The starting design is an 81-residue minibinder, modelled against a polymerase nucleotidyl transferase domain-containing protein from the Patescibacteria group.

Target sequence: MIHMKMSINQDLLEIVCNKQNISYIGLFGSQARGDAHPDSDVDVLVDFEQTKSYFELARVQEALEKVFDKKVDLVLRNKIKSTLKHYIFNDLTTLYEKR

Starting binder: STAAEARRLFDEYGDEHFRRFLREPGGQPVSVRSIQAFADAITDANPGELRERLENPEFESAFMDLAGDYYIENAARDDAQ

Co-folded model of the target and the binder:
């Protein structure tokens, strides 16, 4: 049995994280569970060292779309409603964490 | 100023559509996509005035920053009764 696995350019991911002051990025949702369809979005949970405006967040999402070569849904780690916590954290896979 | 105009229009139109996003069953995570959906809902309710003003990049930037800041600050709260 072969599970589809998303290809990640780790060097590019680290460049984007450093440039955009990302302190954490983790994968959740269907990509993290391994049951994503080929056209599924990539759900990422992201935390920043600095507050970002909407346009700054949109540019980060666009940069991450180049890293994943897929559409990305960028979710803010520090703004999760309590009713969503189990859905997001149960399958969360860390991709990058600044020490 | 353009920023003041963006603030006035956001204050005028935002409340009804913001309450809709806060009360959705299951909620939405706070994301770039959900902020855009919130701003689109406000714009769709008043397409003539806001659509024309959003063609101005300076107005668009101010309006989207206001909508984003408001949504980010408020959407993660539980506001059931």
């Amino acid at each position: 049995m072969i599970h589809m696995k998303m290809s990640i350019n780790q060097d590019l991911l680290e460049i984007v994280c450093n440039k955009q002051n990302i302190s954490y990025i983790g994968l959740f949702g269907s990509q993290a569970r391994g049951d994503a369809h080929p056209d599924s979005d990539v759900d990422v949970l992201v935390d920043f060292e600095q507050t970002k405006s909407y346009f700054e967040l949109a540019r980060v999402q666009e940069a991450l779309e180049k890293v994943f070569d897929k559409k990305v849904d960028l979710v803010l780690r520090n703004k999760i409603k309590s009713t969503l916590k189990h859905y997001i954290f149960n399958d969360l896979t860390t991709l990058y964490e600044k020490r | 100023s353009t920023a003041a105009e963006a603030r006035r229009l956001f204050d005028e139109y935002g409340d009804e559509h913001f309450r809709r996003f806060l009360r959705e069953p299951g909620g939405q995570p706070v994301s770039v996509r959900s902020i855009q959906a919130f701003a689109d809902a406000i714009t769709d309710a008043n397409p003539g005035e806001l659509r024309e003003r959003l063609e101005n990049p300076e107005f668009e930037s101010a309006f989207m920053d206001l909508a984003g800041d408001y949504y980010i600050e408020n959407a993660a709260r539980d506001d059931a009764q």

All the structures and outcomes described here are computed predictions, and none has been measured at the bench.

The binder lays a loop and the start of helix 2 along a target strand. Its Val30 and Val32 form backbone hydrogen bonds with target Leu76 and Leu74, its Ser31 hydrogen-bonds to target Asp73, and its Arg33 makes salt bridges with target Asp41 and Asp73. Binder helices 2 and 4 meet a target helix bearing Tyr54 and Phe55, while the binder's tail reaches target Lys79 and Ser82. Every swap is made in the binder, and each variant is compared with its parent, the best design up to that point.

What happens when Val32→Leu, Asp44→Arg and Ser61→Asp are made together? Predicted binding is reduced. In the parent, Val32 fits against target Leu57, Ala58 and Gln61, Ser61 rests on target Phe55, and Asp44 has no lasting partner. The variant cannot be placed reliably. Leucine may crowd its site, or aspartate may sit poorly against an aromatic ring, but the effects cannot be separated.

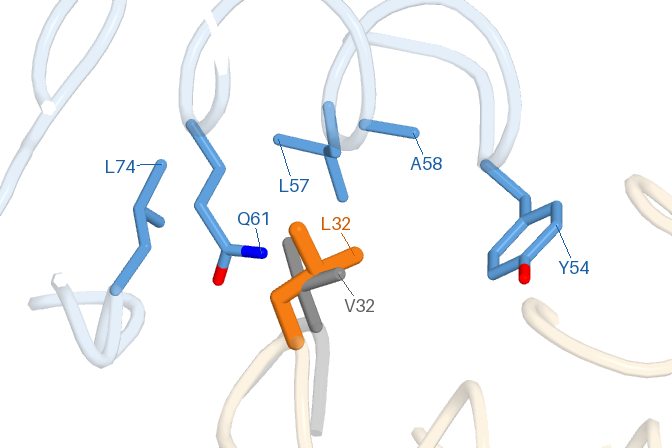
Val32→Leu, with the old side chain in gray, the new one in orange and target residues, including Leu57, Ala58 and Gln61, in blue. These views use one predicted model apiece and draw its polar contacts as dashes; the text counts only contacts that most of the models share.

And if Val32→Leu and Ser61→Asp come with Glu60→Arg instead? The predicted effect is again negative. The parent's Glu60 only grazes target Phe55, and the variant has no dependable placement. Suspicion falls on the two repeated swaps, though neither is tested alone.

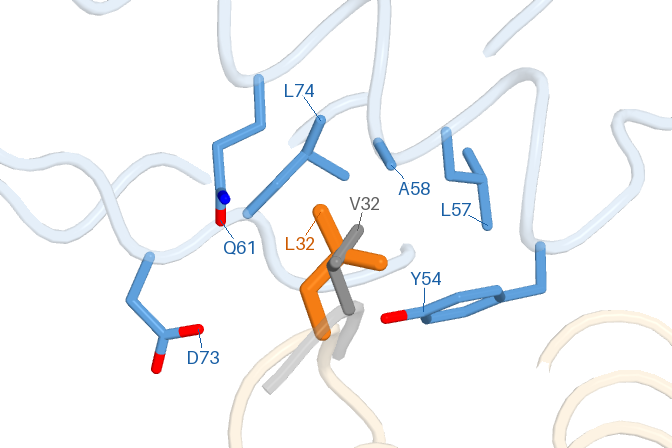
Val32→Leu among target Tyr54, Leu57, Ala58, Gln61 and Leu74.

How does the binder respond to Pro29→Val, Ile35→Trp and Glu60→Lys? It is less likely to bind, by the model. The parent's Pro29 lies against target Val75 and Leu84, and its Ile35 against target Tyr54; the new contacts are uncertain. Losing proline could loosen the loop, and tryptophan could be too bulky for isoleucine's place.

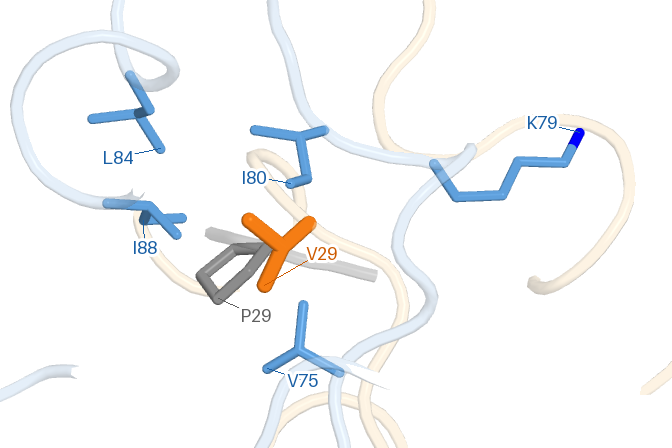
Pro29→Val near target Val75, Ile80 and Leu84.

Does Ile72→Val, the removal of a single carbon, matter? It is predicted to impair binding. Ile72, on binder helix 4, leans on target Leu76 and Lys79, and with valine the model finds no convincing arrangement. The shorter side chain may fail to cover this patch.

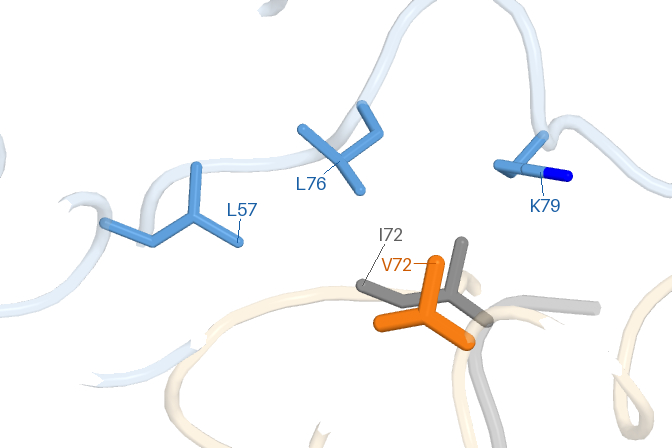
Ile72→Val beside target Leu57, Leu76 and Lys79.

What about Ile72→Leu? Predicted binding is essentially unchanged, and the parent stays. Isoleucine's packing gives way to a backbone hydrogen bond with target Lys79, and binder Gln28 gains one with target Lys81. Leucine preserves the volume that valine lacks, and the new bonds may offset the lost packing.

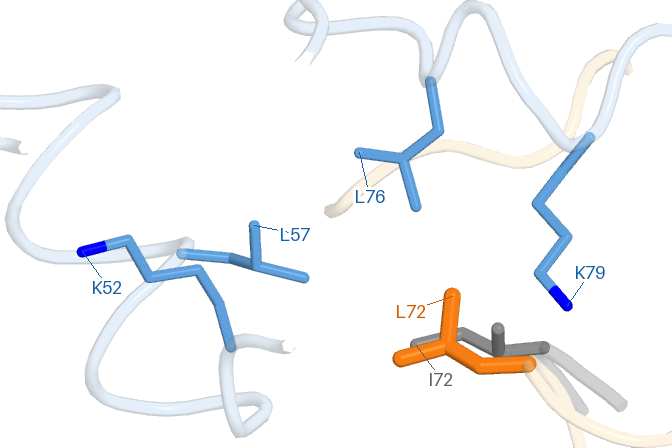
Ile72→Leu with target Lys52, Leu57, Leu76 and Lys79.

What does Gln36→Arg do in helix 2? The modelled interface improves, and Arg36 is carried forward. Glutamine hydrogen-bonds to target Tyr54, whereas arginine only brushes it in this structure, so the contacts do not explain the gain.

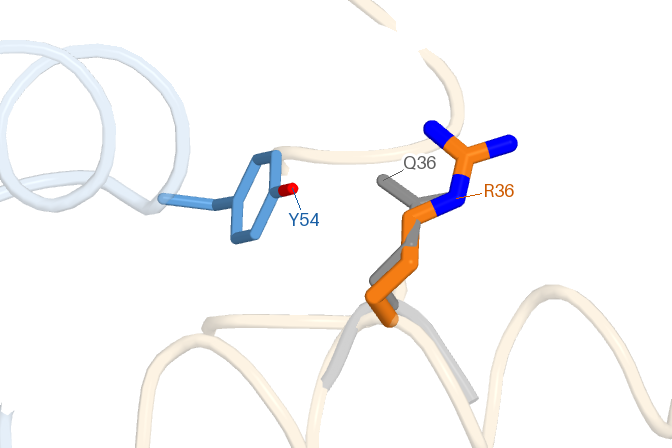
Gln36→Arg next to target Tyr54.

How do Gly26→Met, Gly27→Glu and Asp78→Ser fare on this parent? Their predicted effect is negative. Binder residue 26 trades a faint contact with target Leu84 for one with Lys81, and the new Glu27 merely skims target Leu84. Binder Asp78's hydrogen bonds to target Ser82 disappear. That loss may contribute, despite a backbone bond gained between binder Gln28 and target Lys81.

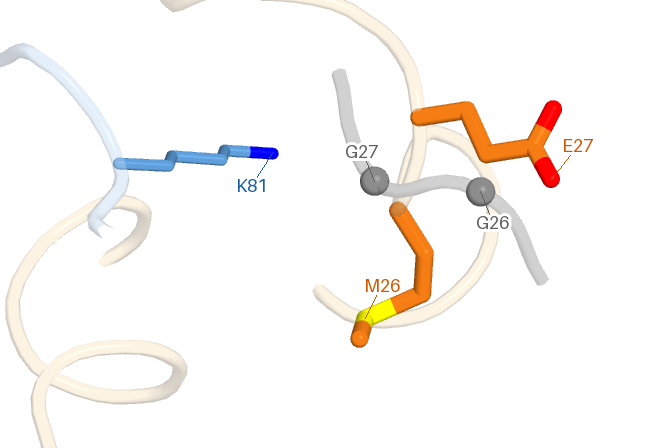
Gly27→Glu and Gly26→Met near target Lys81.

What follows from Gly27→Asp, Ala41→Ser and Glu52→Ala? Predicted binding is improved, and all three swaps join the parent. Where glycine has no stable contact, Asp27 forms a salt bridge with target Lys81, hydrogen-bonds to target Thr83 and rests against target Leu84. Binder positions 41 and 52 do not engage the target before or after. Asp27 is therefore the likeliest contributor, although no variant isolates it.

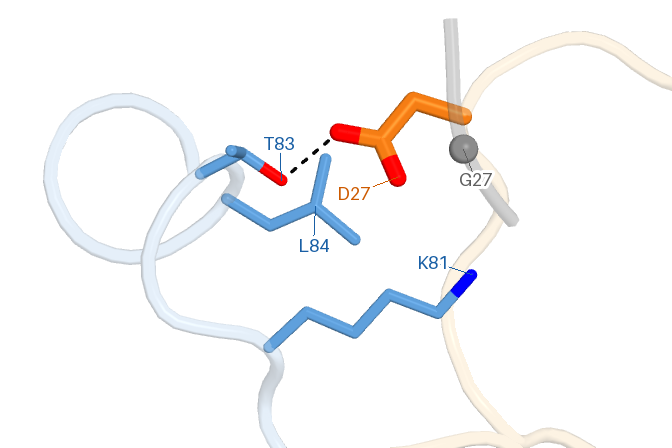
Gly27→Asp with target Lys81, Thr83 and Leu84.

Where do Gln28→Ile, Ser31→Ala and Arg33→Tyr lead? The variant is far less likely to bind, by the model. In the parent these positions supply a backbone bond to target Lys81, a hydrogen bond to target Asp73 and the salt bridges to target Asp41 and Asp73. No trustworthy complex emerges, but alanine lacks the hydroxyl and tyrosine the charge, so the acidic patch plausibly loses its partners.

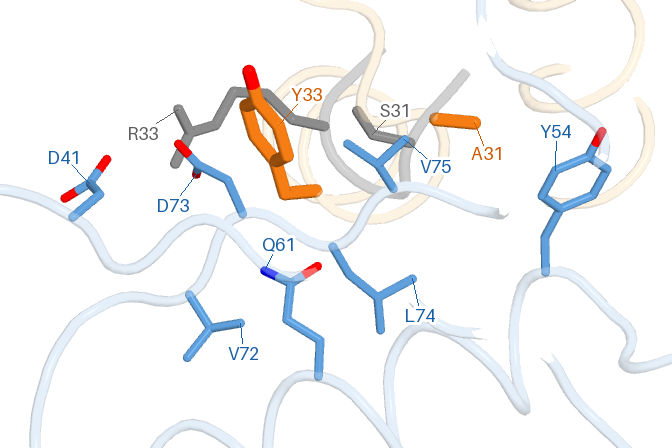
Arg33→Tyr and Ser31→Ala near target Asp41, Asp73 and Val75.

What is the effect of Asp27→Glu, Pro29→Leu and Val32→Trp? The modelled interface deteriorates. Glu27 keeps none of aspartate's contacts, and Leu29 holds target Leu84 but loses Val75. Trp32 retains the strand pairing and reaches target Tyr54, and both it and binder Arg33 gain backbone bonds to target Asp73. These additions apparently cannot repay the losses in the loop, where the same charge on a longer side chain may be no substitute.

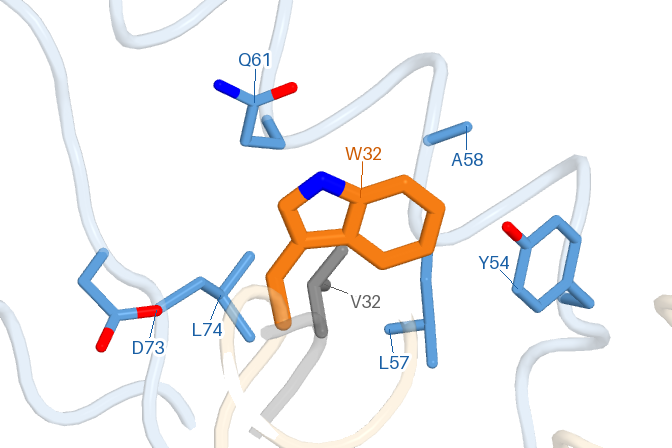
Val32→Trp among target Tyr54, Leu57, Ala58, Gln61 and Asp73.

Suppose the swaps are Asp27→His, Arg36→Ile and Ser61→Trp? Predicted binding is sharply reduced. In the parent's model, Asp27 pairs with target Lys81, Arg36 hydrogen-bonds to target Tyr54, and Ser61 lightly touches target Phe55. The variant's position is unresolved, so lost polar contacts and tryptophan's bulk are only possible causes.

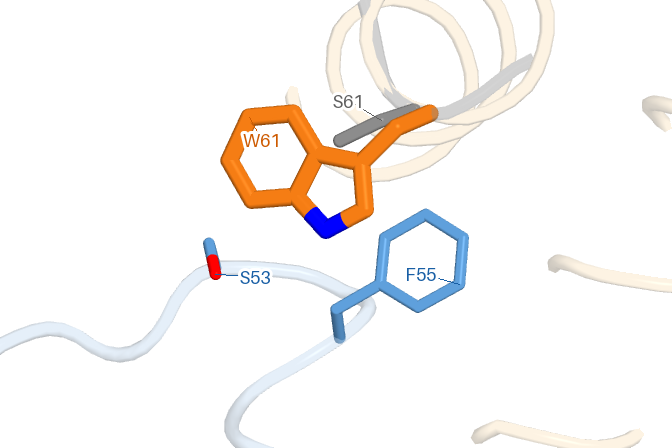
Ser61→Trp by target Ser53 and Phe55, with the variant laid onto the parent's pose.

What does Asp65→Asn do by itself? The predicted effect is about neutral, and the swap is not kept. Aspartate sits at the fringe of target Ser53, Tyr54 and Phe55, while the uncharged asparagine settles against Phe55. A closer contact need not bring a predicted benefit.

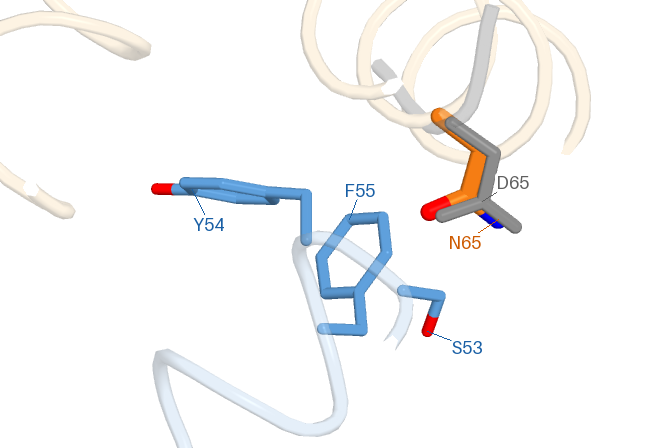
Asp65→Asn beside target Ser53, Tyr54 and Phe55.

And Asp65→Asn together with His17→Ser? This pair is predicted to improve binding, and both swaps are kept. Binder residue 65 stays at the fringe of the same patch, residue 17 has no steady target contact in either form, and binder Ile72 gains a backbone bond to target Lys79. Since Asn65 alone changes little, Ser17 seems to matter, by itself or in combination, perhaps through the binder's own fold.

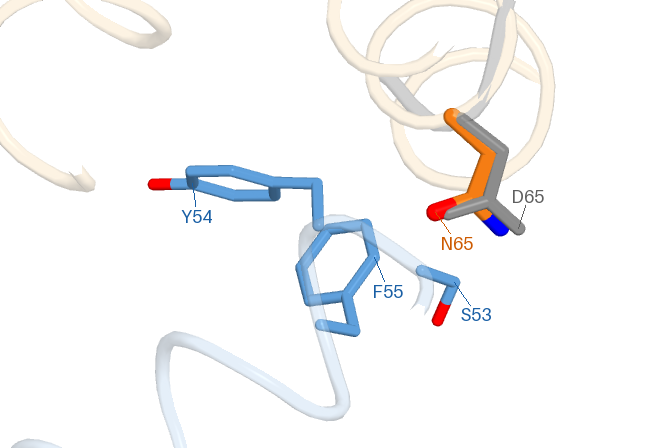
Asp65→Asn in the paired variant, with target Ser53, Tyr54 and Phe55.

How does the model treat Val30→Asn, Arg33→Lys and Ala76→Ser? The predicted effect is strongly negative. The parent's Val30 and Ala76 both lie against target Lys79, with Val30 also pairing with the strand, and the variant yields no reliable docking. Polar replacements may suit that lysine's hydrocarbon stem poorly. Binder Lys33 keeps the charge, but may not span two target aspartates as arginine's broad head does.

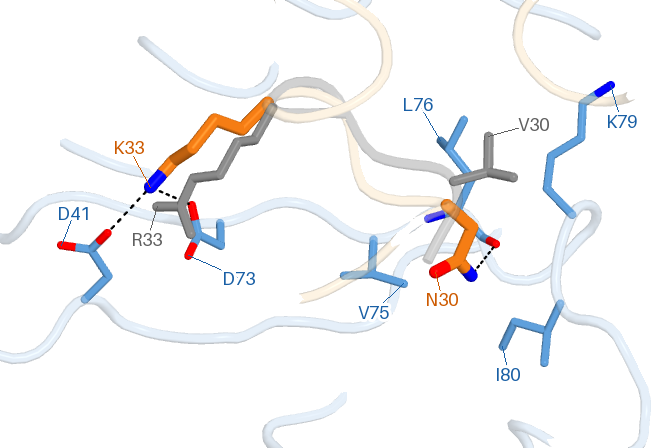
Val30→Asn and Arg33→Lys near target Asp41, Asp73, Leu76 and Lys79.

What if Arg36→Leu is the only change? The modelled interface deteriorates greatly. Leucine packs against target Tyr54 and Ala58, where arginine makes only light contact with Tyr54, but the binder shifts. Its Pro29 now meets target Phe28, Tyr87 and Ile88, and its Asp27 loses target Lys81, Thr83 and Leu84. A local hydrophobic gain seems to come at the expense of a distant anchor.

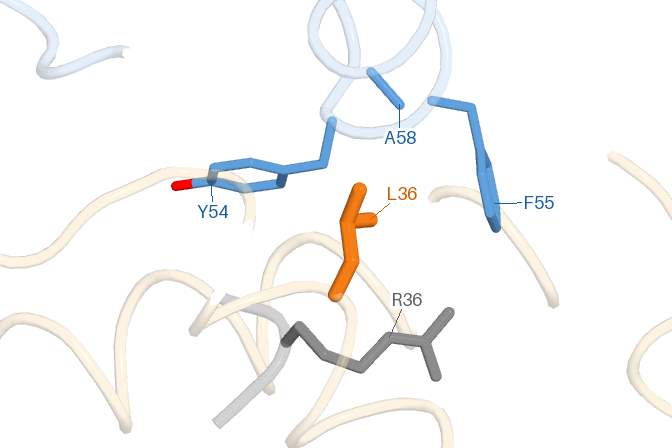
Arg36→Leu with target Tyr54, Phe55 and Ala58.

How does Ile35→Leu, one position away, compare with the parent? It is predicted to impair binding severely. Ile35 rests on target Tyr54, and with leucine the model cannot settle on a complex. The two side chains have the same size, so the position of the branch probably matters, either against the ring or within the binder.

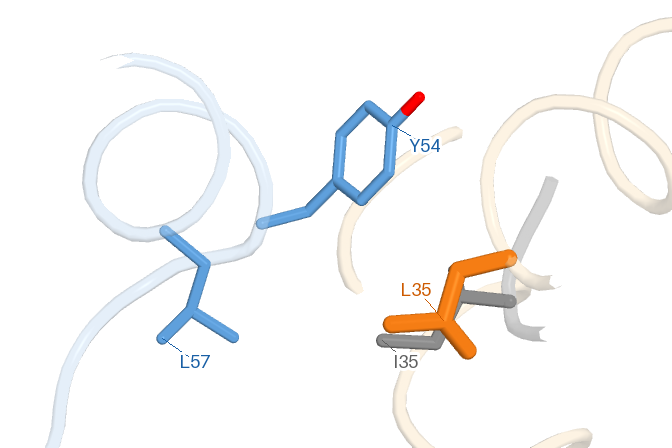
Ile35→Leu beside target Tyr54 and Leu57.

What comes of Pro29→Asn with Ala75→Ser? The model makes this variant much less likely to bind. Asn29 keeps target Val75 and bonds to the backbone of target Lys81, but gives up Leu84; Ser75 loses alanine's slight contact with target Lys81. Elsewhere, binder Val30 and Val32 add packing, and the salt bridge to target Lys81 passes from binder Asp27 to Asp78. Binder Ser31 loses its bond to target Asp73, and Ile72 its packing on target Lys79. Such scattered changes suggest that proline's rigidity helps align the loop.

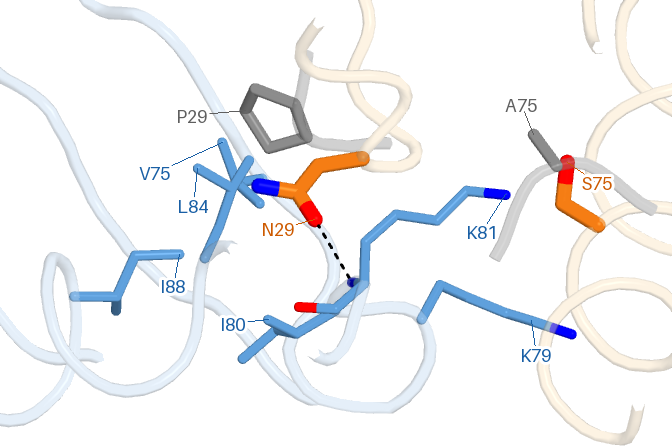
Pro29→Asn and Ala75→Ser near target Val75, Lys79, Lys81 and Leu84.

What do Thr2→Val, Gly14→Lys and Pro25→Phe, all in helix 1, bring about? Predicted binding is improved, and the three are kept. None has a steady target contact before or after. Binder Asp27 adds packing against target Lys81, while Ile72 loses its backbone bond to target Lys79, which hardly explains the result. Replacing glycine and proline may steady the helix.

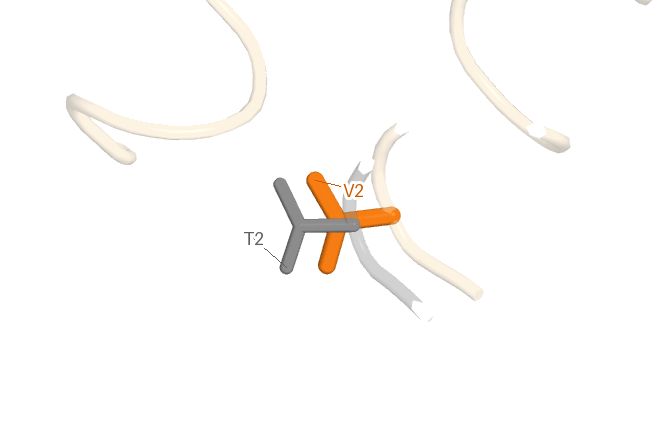
Thr2→Val, with no target residue close enough to be drawn.

That variant is the best overall, with a confidently modelled interface and predicted binding far better than the starting design's. It carries Thr2→Val, Gly14→Lys, His17→Ser, Pro25→Phe, Gly27→Asp, Gln36→Arg, Ala41→Ser, Glu52→Ala and Asp65→Asn.

Final binder: SVAAEARRLFDEYKDESFRRFLREFGDQPVSVRSIRAFADSITDANPGELRARLENPEFESAFMNLAGDYYIENAARDDAQ

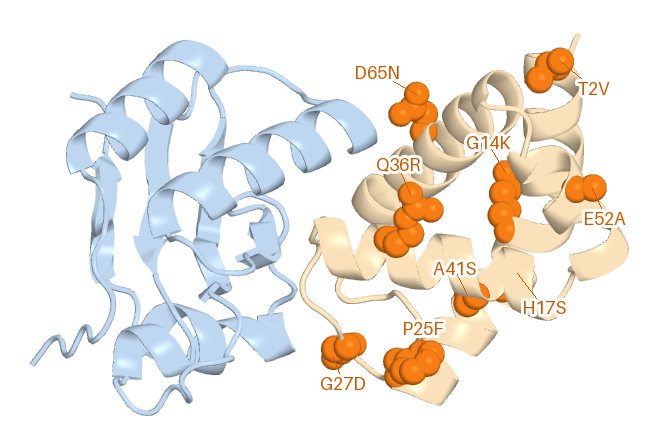
The whole final complex, with the target in pale blue, the binder in pale orange and side chains that differ from the start as orange spheres.

What, then, does this target want from a binder? The predictions favor backbone pairing with its strand through binder Val30 and Val32, with Pro29 against target Val75 and Leu84. They favor a hydroxyl at binder position 31 and arginine at 33 facing the target's acidic patch, and aspartates at 27 and 78 for the target stretch from Lys81 to Leu84. Most of these preferences are inferred from combined swaps.

Around target Tyr54 and Phe55, the favored binder has isoleucine at 35 and a long polar side chain, preferably arginine, at 36, with Ser61, Met64 and Asn65 covering Phe55. At binder position 72, isoleucine or leucine serves. Positions away from the interface also deserve attention, since changes there can improve predicted binding.

The clearest things to avoid, by the model, are leucine at binder position 35 or 36 and valine at 72, each tested alone. With less certainty, the predictions also disfavor enlarging Val32, replacing Pro29, putting charge or bulk at 61, and disturbing the polar contacts of Asp27, Ser31, Arg33 and Asp78.